Interviewer: The target is the YdaS/YdaT antitoxin of a Comamonadaceae toxin-antitoxin system: MTTATTEDDKASMKDVAIKAIKLLGGPVEAQRKVQAPTYQSVQSWASNGVPPRYCIRVSELTGIRLDELRPNDWDRYWIAPSAAQPKEASNV

The starting nanobody is: QVQLVESGGGLVQAGGSLRLSCAASGFTFIIQIMAWYRQAPGKEREWVAAIAMYSGSAKYADSVKGRFTISRDNAKNTVYLQMNSLKPEDTAVYYCYVLSARQYWGQGTQVTVSA

Here is the predicted structure of the unmutated complex.
């Protein structure tokens, strides 16, 4: 048996996305609460995880942490490495 | 009132060690991620290391991997950066970063590594 891999993180991310959708009241209610384009896009979170752009709002509404929502890449979108411009007070 | 208090910077000879601290207070939403960035004179600010505060999972820039260690104390909402085997190119102002519901930046602490 090999060590934990991206597959384990991806499976956890899917389970957490399903939990998030349930806590938000199902796909239609989740769509409304996070202003997603369609409820079908929210349904896709069960296969793909919660997209980074919705993670902060989902975290606020459900209490689920960002590193639970995206265990493999939580460092990428909100503490972005060299490509990002994490400027100044504008991000306060 | 949100506050980030950085400490531990200073002057050290190459090969030496320093430990930076950043204590966060005044947050009403949980602190999810803490990180360190640095900015050397004439260069862009760059990410150094980050830690997910609950799980303790840590990630590092390639340039510091194996030399720097980020750790946290959740009871104190404090993150640490242990910097070993310091090089002159590590000279920079080091900034604490906190992600809660929003992003917050510290004022910075100077680290100077002399040859």
């Amino acid at each position: 048996m090999t060590t934990a891999t991206t597959e384990d993180d991806k499976a956890s991310m899917k389970d957490v996305a399903i939990k998030a959708i349930k806590l938000l009241g199902g796909p239609v209610e989740a769509q409304r609460k996070v202003q997603a384009p369609t409820y079908q896009s929210v349904q896709s979170w069960a296969s793909n995880g919660v997209p980074p752009r919705y993670c902060i709002r989902v975290s606020e509404l459900t209490g689920i942490r960002l590193d639970e929502l995206r265990p493999n890449d939580w460092d990428r979108y909100w503490i972005a490495p060299s490509a990002a411009q994490p400027k100044e007070a504008s991000n306060v | 009132q949100v506050q980030l208090v950085e400490s531990g910077g200073g002057l050290v000879q190459a090969g030496g060690s320093l430990r930076l601290s950043c204590a966060a207070s005044g947050f009403t939403f949980i602190i999810q991620i803490m990180a360190w960035y640095r900015q050397a004179p004439g260069k862009e600010r760059e990410w150094v290391a980050a830690i997910a505060m609950y799980s303790g999972s840590a990630k590092y820039a390639d340039s510091v991997k194996g030399r720097f260690t980020i750790s946290r104390d959740n009871a104190k909402n404090t993150v640490y950066l242990q910097m070993n085997s310091l090089k002159p190119e590590d000279t920079a102002v080091y900034y604490c970063y906190v992600l809660s519901a929003r992003q917050y930046w510290g004022q910075g602490t100077q680290v100077t590594v002399s040859a």

Designer: Every structure here, and every gain, loss or tie in binding, is a computational estimate rather than a measurement.

Interviewer: Numbering each chain sequentially, take A52R in the binder's CDR2. The alanine rests against the target's D67 and W74. Does the edit hurt binding?

Designer: Yes, predicted binding suffers, and the variant has no reliable pose. Arginine could in principle pair with D67, but it is probably too large for this spot. The starting design remains the parent.

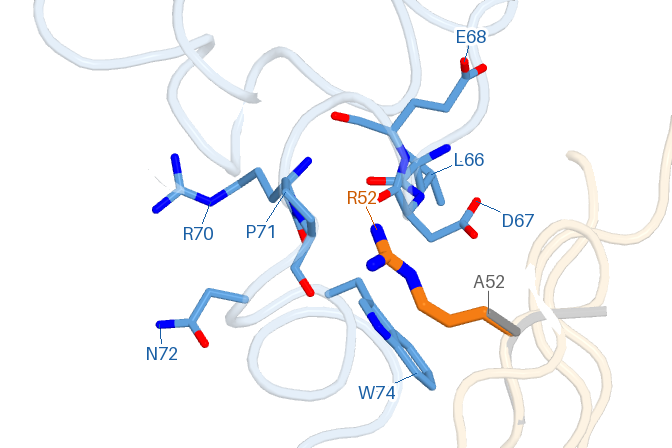
A52R laid onto the parent's pose near the target's D67 and W74, with the old side chain gray, the new one orange and target residues blue. Each close-up shows one of several predicted models, with close polar atoms joined by dashes; the text goes by what most predictions agree on, which may be fewer bonds.

Interviewer: In CDR1, F29 touches the target's E60, Q32 hydrogen-bonds to S59 and the L66 backbone, and I33 lies against W74 and I79. Would F29L, Q32E and I33T together strengthen the grip?

Designer: No, the modelled grip weakens, and the placement is uncertain. Glutamate cannot donate hydrogen bonds as glutamine does, and threonine offers less hydrophobic surface, but no edit can be blamed individually.

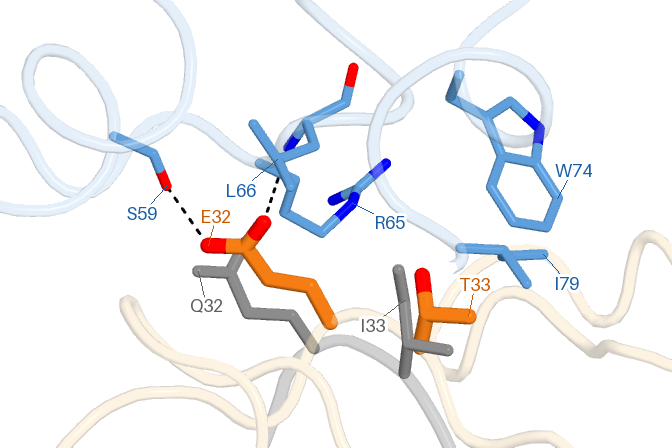
Q32E and I33T with the target's S59, L66, W74 and I79.

Interviewer: Does Q32Y alone, replacing the glutamine that bonds to the target's S59 and L66, improve or worsen binding?

Designer: It worsens predicted binding, again without a trustworthy pose. A rigid ring probably cannot reproduce the slender amide's hydrogen bonds.

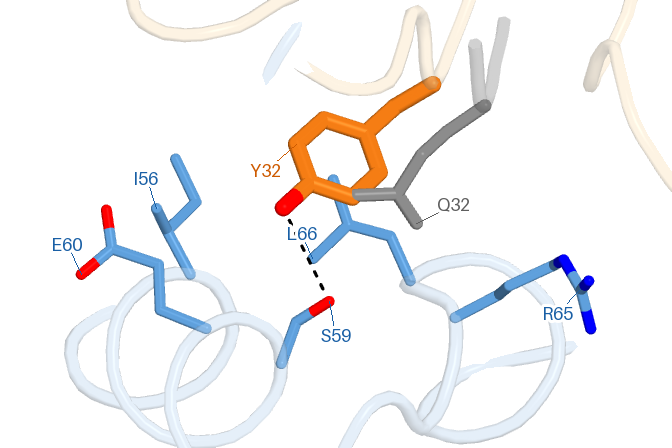
Q32Y near the target's S59 and L66.

Interviewer: A52G removes the methyl group that meets the target's D67 and W74. Is this variant a poorer binder than the parent?

Designer: No, it is predicted to be far better, and becomes the parent. Glycine only grazes those residues, but the pose shifts. The binder's I31 backbone now hydrogen-bonds to the target's R65, M53 settles against R65, and the Y54 backbone bonds to D67. Losing the methyl, or gaining backbone freedom, seems to let the loops seat better.

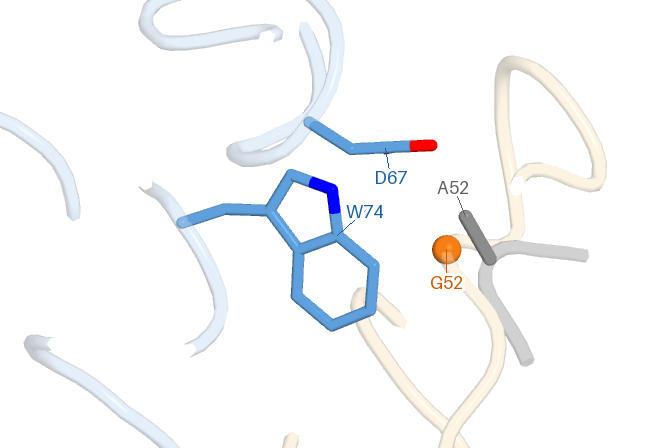
A52G beside the target's D67 and W74.

Interviewer: Besides that backbone bond, the binder's Y54 now leans on the target's R65 and E68. Does Y54H hurt?

Designer: No, it helps in the prediction and is carried forward. Histidine keeps the same contacts, so they don't explain the gain. Its smaller polar ring may sit more comfortably between those charged side chains.

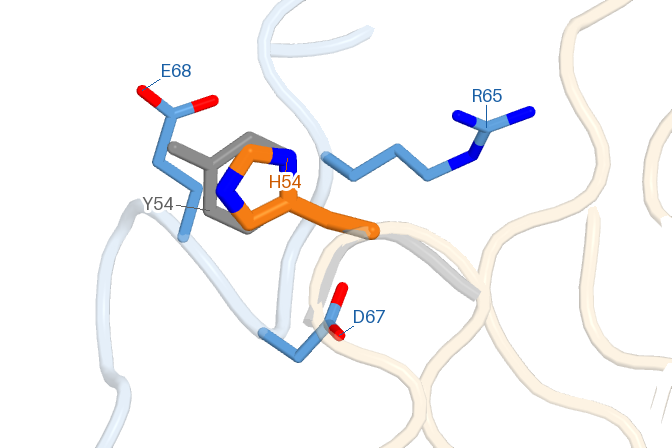
Y54H with the target's R65, D67 and E68.

Interviewer: Would H54G, removing that ring from beside the target's R65 and E68, strengthen the grip?

Designer: No, the computed grip is much weaker, with no dependable pose. In this parent, the ring may help hold CDR2 in place, so histidine stays.

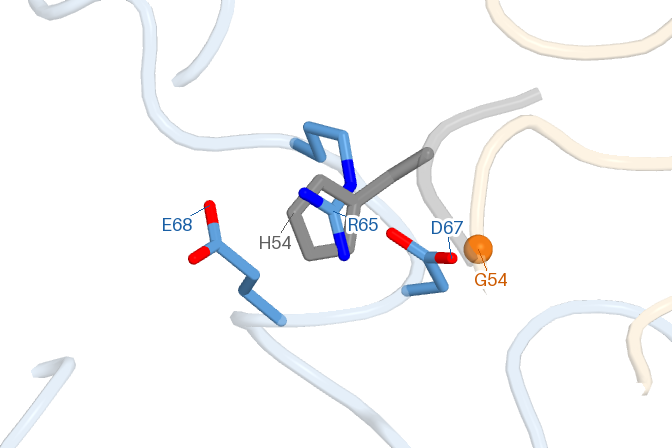
H54G with the target's R65, D67 and E68.

Interviewer: Next come F29M, G52Q and Y104W. F29 touches the target's E60, G52 skims D67 and W74, and Y104 in CDR3 meets N91. Better or worse?

Designer: Much worse by the prediction, and the binder cannot be placed with confidence. Crowding at 52 is plausible, but this variant doesn't separate the edits.

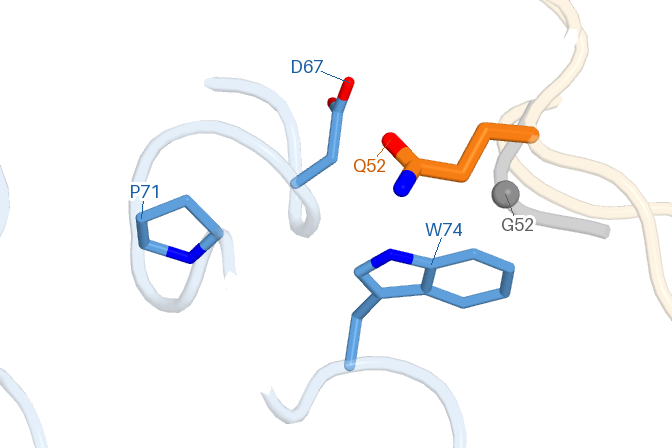
G52Q near the target's D67, P71 and W74.

Interviewer: F29Y adds a hydroxyl to the ring lying against the target's E60. Is that a poorer binder?

Designer: No, it is modelled as about equivalent, so the parent stands. Tyrosine touches E60 too, without gaining a hydrogen bond, which suggests the hydroxyl adds little.

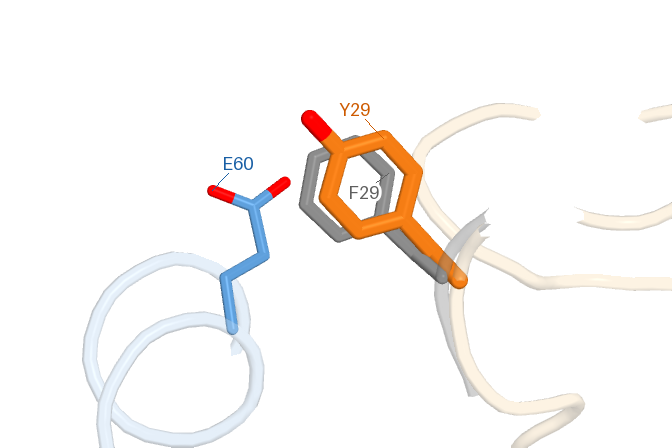
F29Y beside the target's E60.

Interviewer: G52L puts a hydrophobic side chain where glycine hardly reaches the target's D67 and W74. Does it hurt?

Designer: Yes, predicted binding suffers badly. Leucine does contact both, and the binder's H54 gains a hydrogen bond to R65. But the binder's I30 and I31 lose their hold on R65, and its framework E44 loses a bond to the target's S82. Filling the space apparently displaces other parts of the interface.

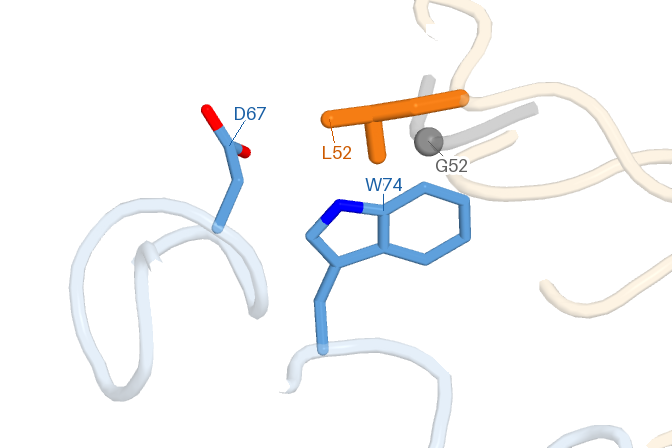
G52L with the target's D67 and W74.

Interviewer: Would G52A, restoring just a methyl by the target's D67 and W74, strengthen the grip?

Designer: No, the modelled grip is far weaker. Alanine touches both and H54 again bonds to R65, but the binder loses hydrogen bonds from I31, E44 and R45 to the target's R65, S82 and A83, respectively. Even a methyl seems too much, so glycine stays.

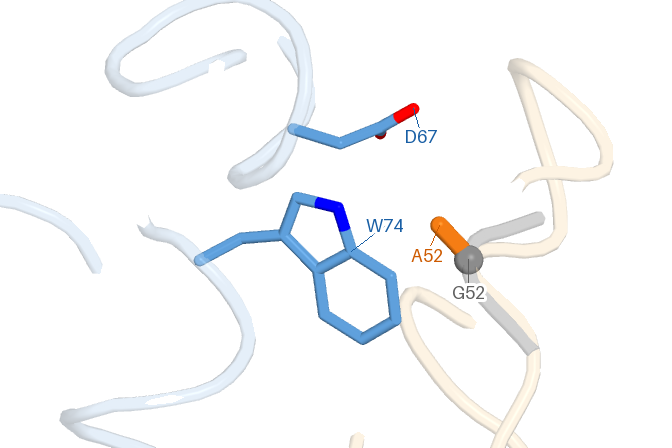
G52A near the target's D67 and W74, with the old binder laid onto the new pose.

Interviewer: Consider I33P, G52V and Y97W. I33 contacts the target's W74 and I79, G52 brushes D67 and W74, and CDR3's Y97 touches I79 and bonds to the W78 backbone. Improvement or setback?

Designer: A large predicted setback, with no credible pose. Valine at 52 fits the crowding pattern, though proline could also distort CDR1, and tryptophan lacks tyrosine's hydroxyl. Their shares are unknown.

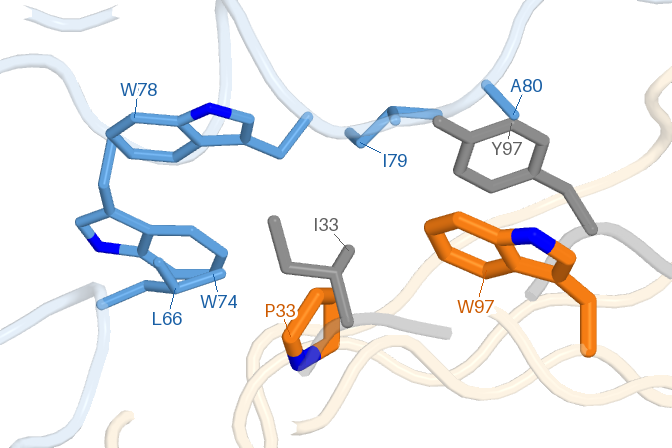
I33P and Y97W with the target's W74, W78 and I79.

Interviewer: Now combine H54G, S55T and L99F. H54 lies against the target's R65 and E68, S55 bonds to D67 through backbone and side chain, and CDR3's L99 touches L66 and W78. Is this a poorer binder?

Designer: No, it is predicted to be better, and becomes the parent. G54 keeps only its backbone bond to D67. T55 preserves serine's bonds and adds packing against D67 and E68, while F99 reaches I56 as well as L66 and W78. The binder's I33 trades the target's I79 for W78, and its K59 gains a salt bridge to D75, though E44 and R45 lose contacts with the target's tail.

Since H54G alone fared so poorly, context evidently matters. Threonine's methyl may replace some of the ring's support, and phenylalanine may fill the hydrophobic patch better, but neither is isolated.

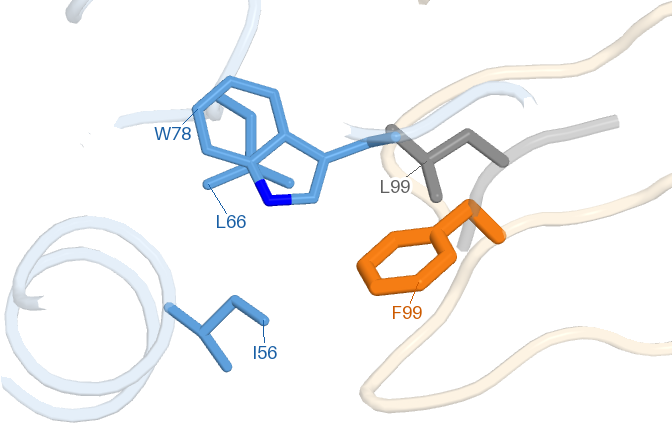
L99F with the target's I56, L66 and W78.

Interviewer: What about I30M, Q32A and F99L? I30 touches the target's G63 and R65, Q32 bonds to S59 and L66, and F99 covers I56, L66 and W78. Do they hurt?

Designer: Yes, computed binding drops, and the parent stays. M30 keeps isoleucine's contacts, A32 touches L66 without the hydrogen bonds, and L99 falls short of I56. New contacts from the binder's E44 and A101 to the target's S82 and E60 don't compensate. The losses at 32 and 99 are both plausible causes.

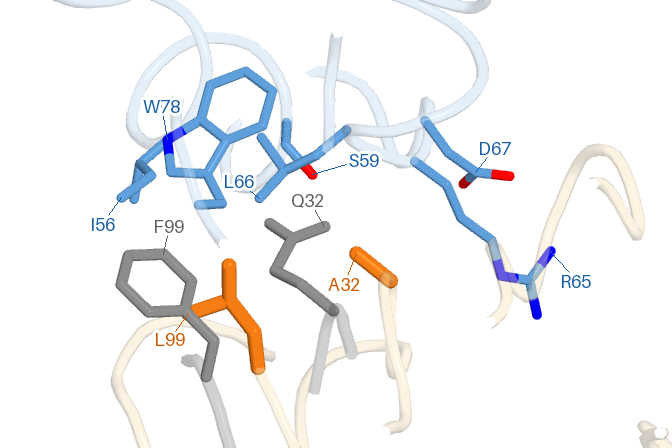
Q32A and F99L with the target's I56, S59, L66 and W78.

Interviewer: I31 bonds through its backbone to the target's R65, T55 engages D67 and E68, and Y97 holds W78 and I79. Would I31Y, T55R and Y97V strengthen the grip?

Designer: No, the predicted grip weakens sharply and the pose is unresolved. Arginine suits the acidic neighbors in charge, but perhaps not in shape, and valine cannot make tyrosine's side-chain hydrogen bond. Any of the edits could be responsible.

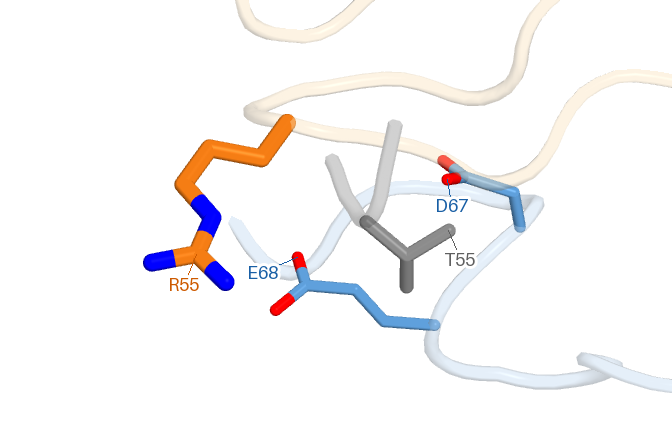
T55R laid onto the parent's pose beside the target's D67 and E68.

Interviewer: Does I31R alone, at that backbone contact with the target's R65, improve or worsen binding?

Designer: It greatly worsens predicted binding, leaving no convincing pose. The parent's contacts don't explain this, since the bond uses only backbone. Isoleucine may support the loop's shape, or arginine may be repelled by R65.

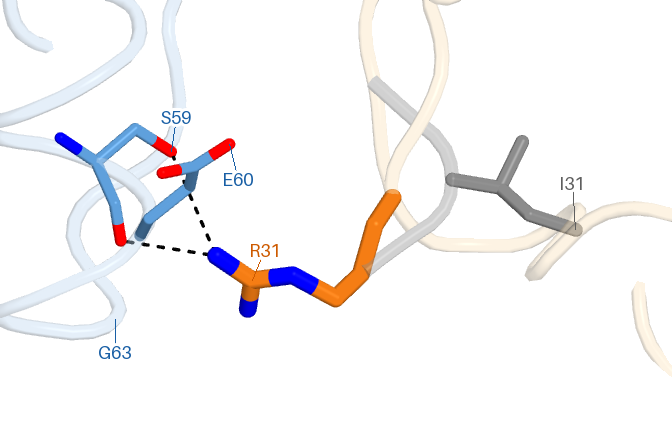
I31R near the target's S59, E60 and G63.

Interviewer: G54N adds an amide where glycine offers just a backbone bond to the target's D67. Is this variant poorer than the parent?

Designer: Yes, far poorer in the prediction. Asparagine keeps that bond, touches R65 and hydrogen-bonds to E68, while the binder's T55 loses its contact with E68. The two side chains may compete there, although the contacts hardly account for so large a drop.

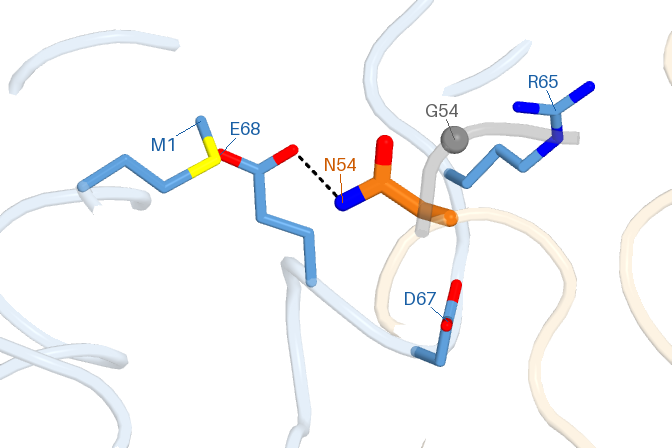
G54N with the target's R65, D67 and E68.

Interviewer: Which design comes out best overall?

Designer: The one carrying A52G, Y54G, S55T and L99F relative to the start. It is predicted to bind far better, with a confidently modelled interface: QVQLVESGGGLVQAGGSLRLSCAASGFTFIIQIMAWYRQAPGKEREWVAAIGMGTGSAKYADSVKGRFTISRDNAKNTVYLQMNSLKPEDTAVYYCYVFSARQYWGQGTQVTVSA

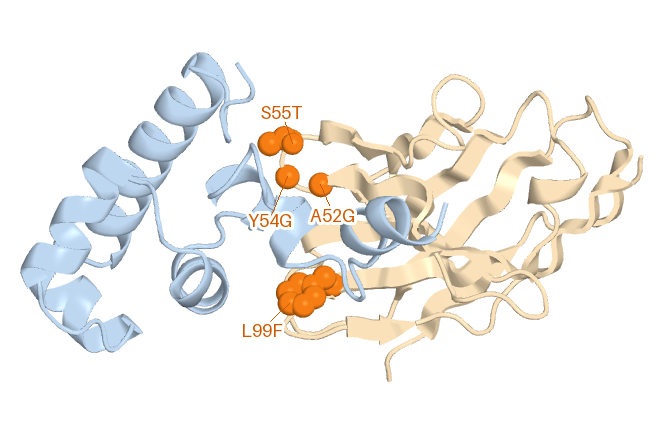
The final complex, with the target pale blue, the binder pale orange and side chains that differ from the start as orange spheres.

Interviewer: What does this target want from a binder?

Designer: The predictions favor a close fit along the target's R65, L66 and D67. Above all, they favor glycine at binder position 52, which appears to let the backbone at 31 and 54 bond to R65 and D67. Glutamine at 32 supplies bonds to S59 and L66, and a small hydroxyl side chain at 55 engages D67. Position 54 depends on context: histidine is favored alongside S55 and L99, while glycine does well alongside T55 and F99.

The target's I56, L66, W74, W78 and I79 are met by hydrophobic and aromatic side chains, here I33, W47, A50, Y97 and F99. The binder's Y37 and Y97 also bond to the target's backbone, and its K59 pairs with D75, though those roles are not tested individually.

The predictions argue against any side chain at 52, arginine at 31, tyrosine at 32, and asparagine at 54 in the final setting. They also caution against adding a local contact at the expense of how the neighboring loops sit.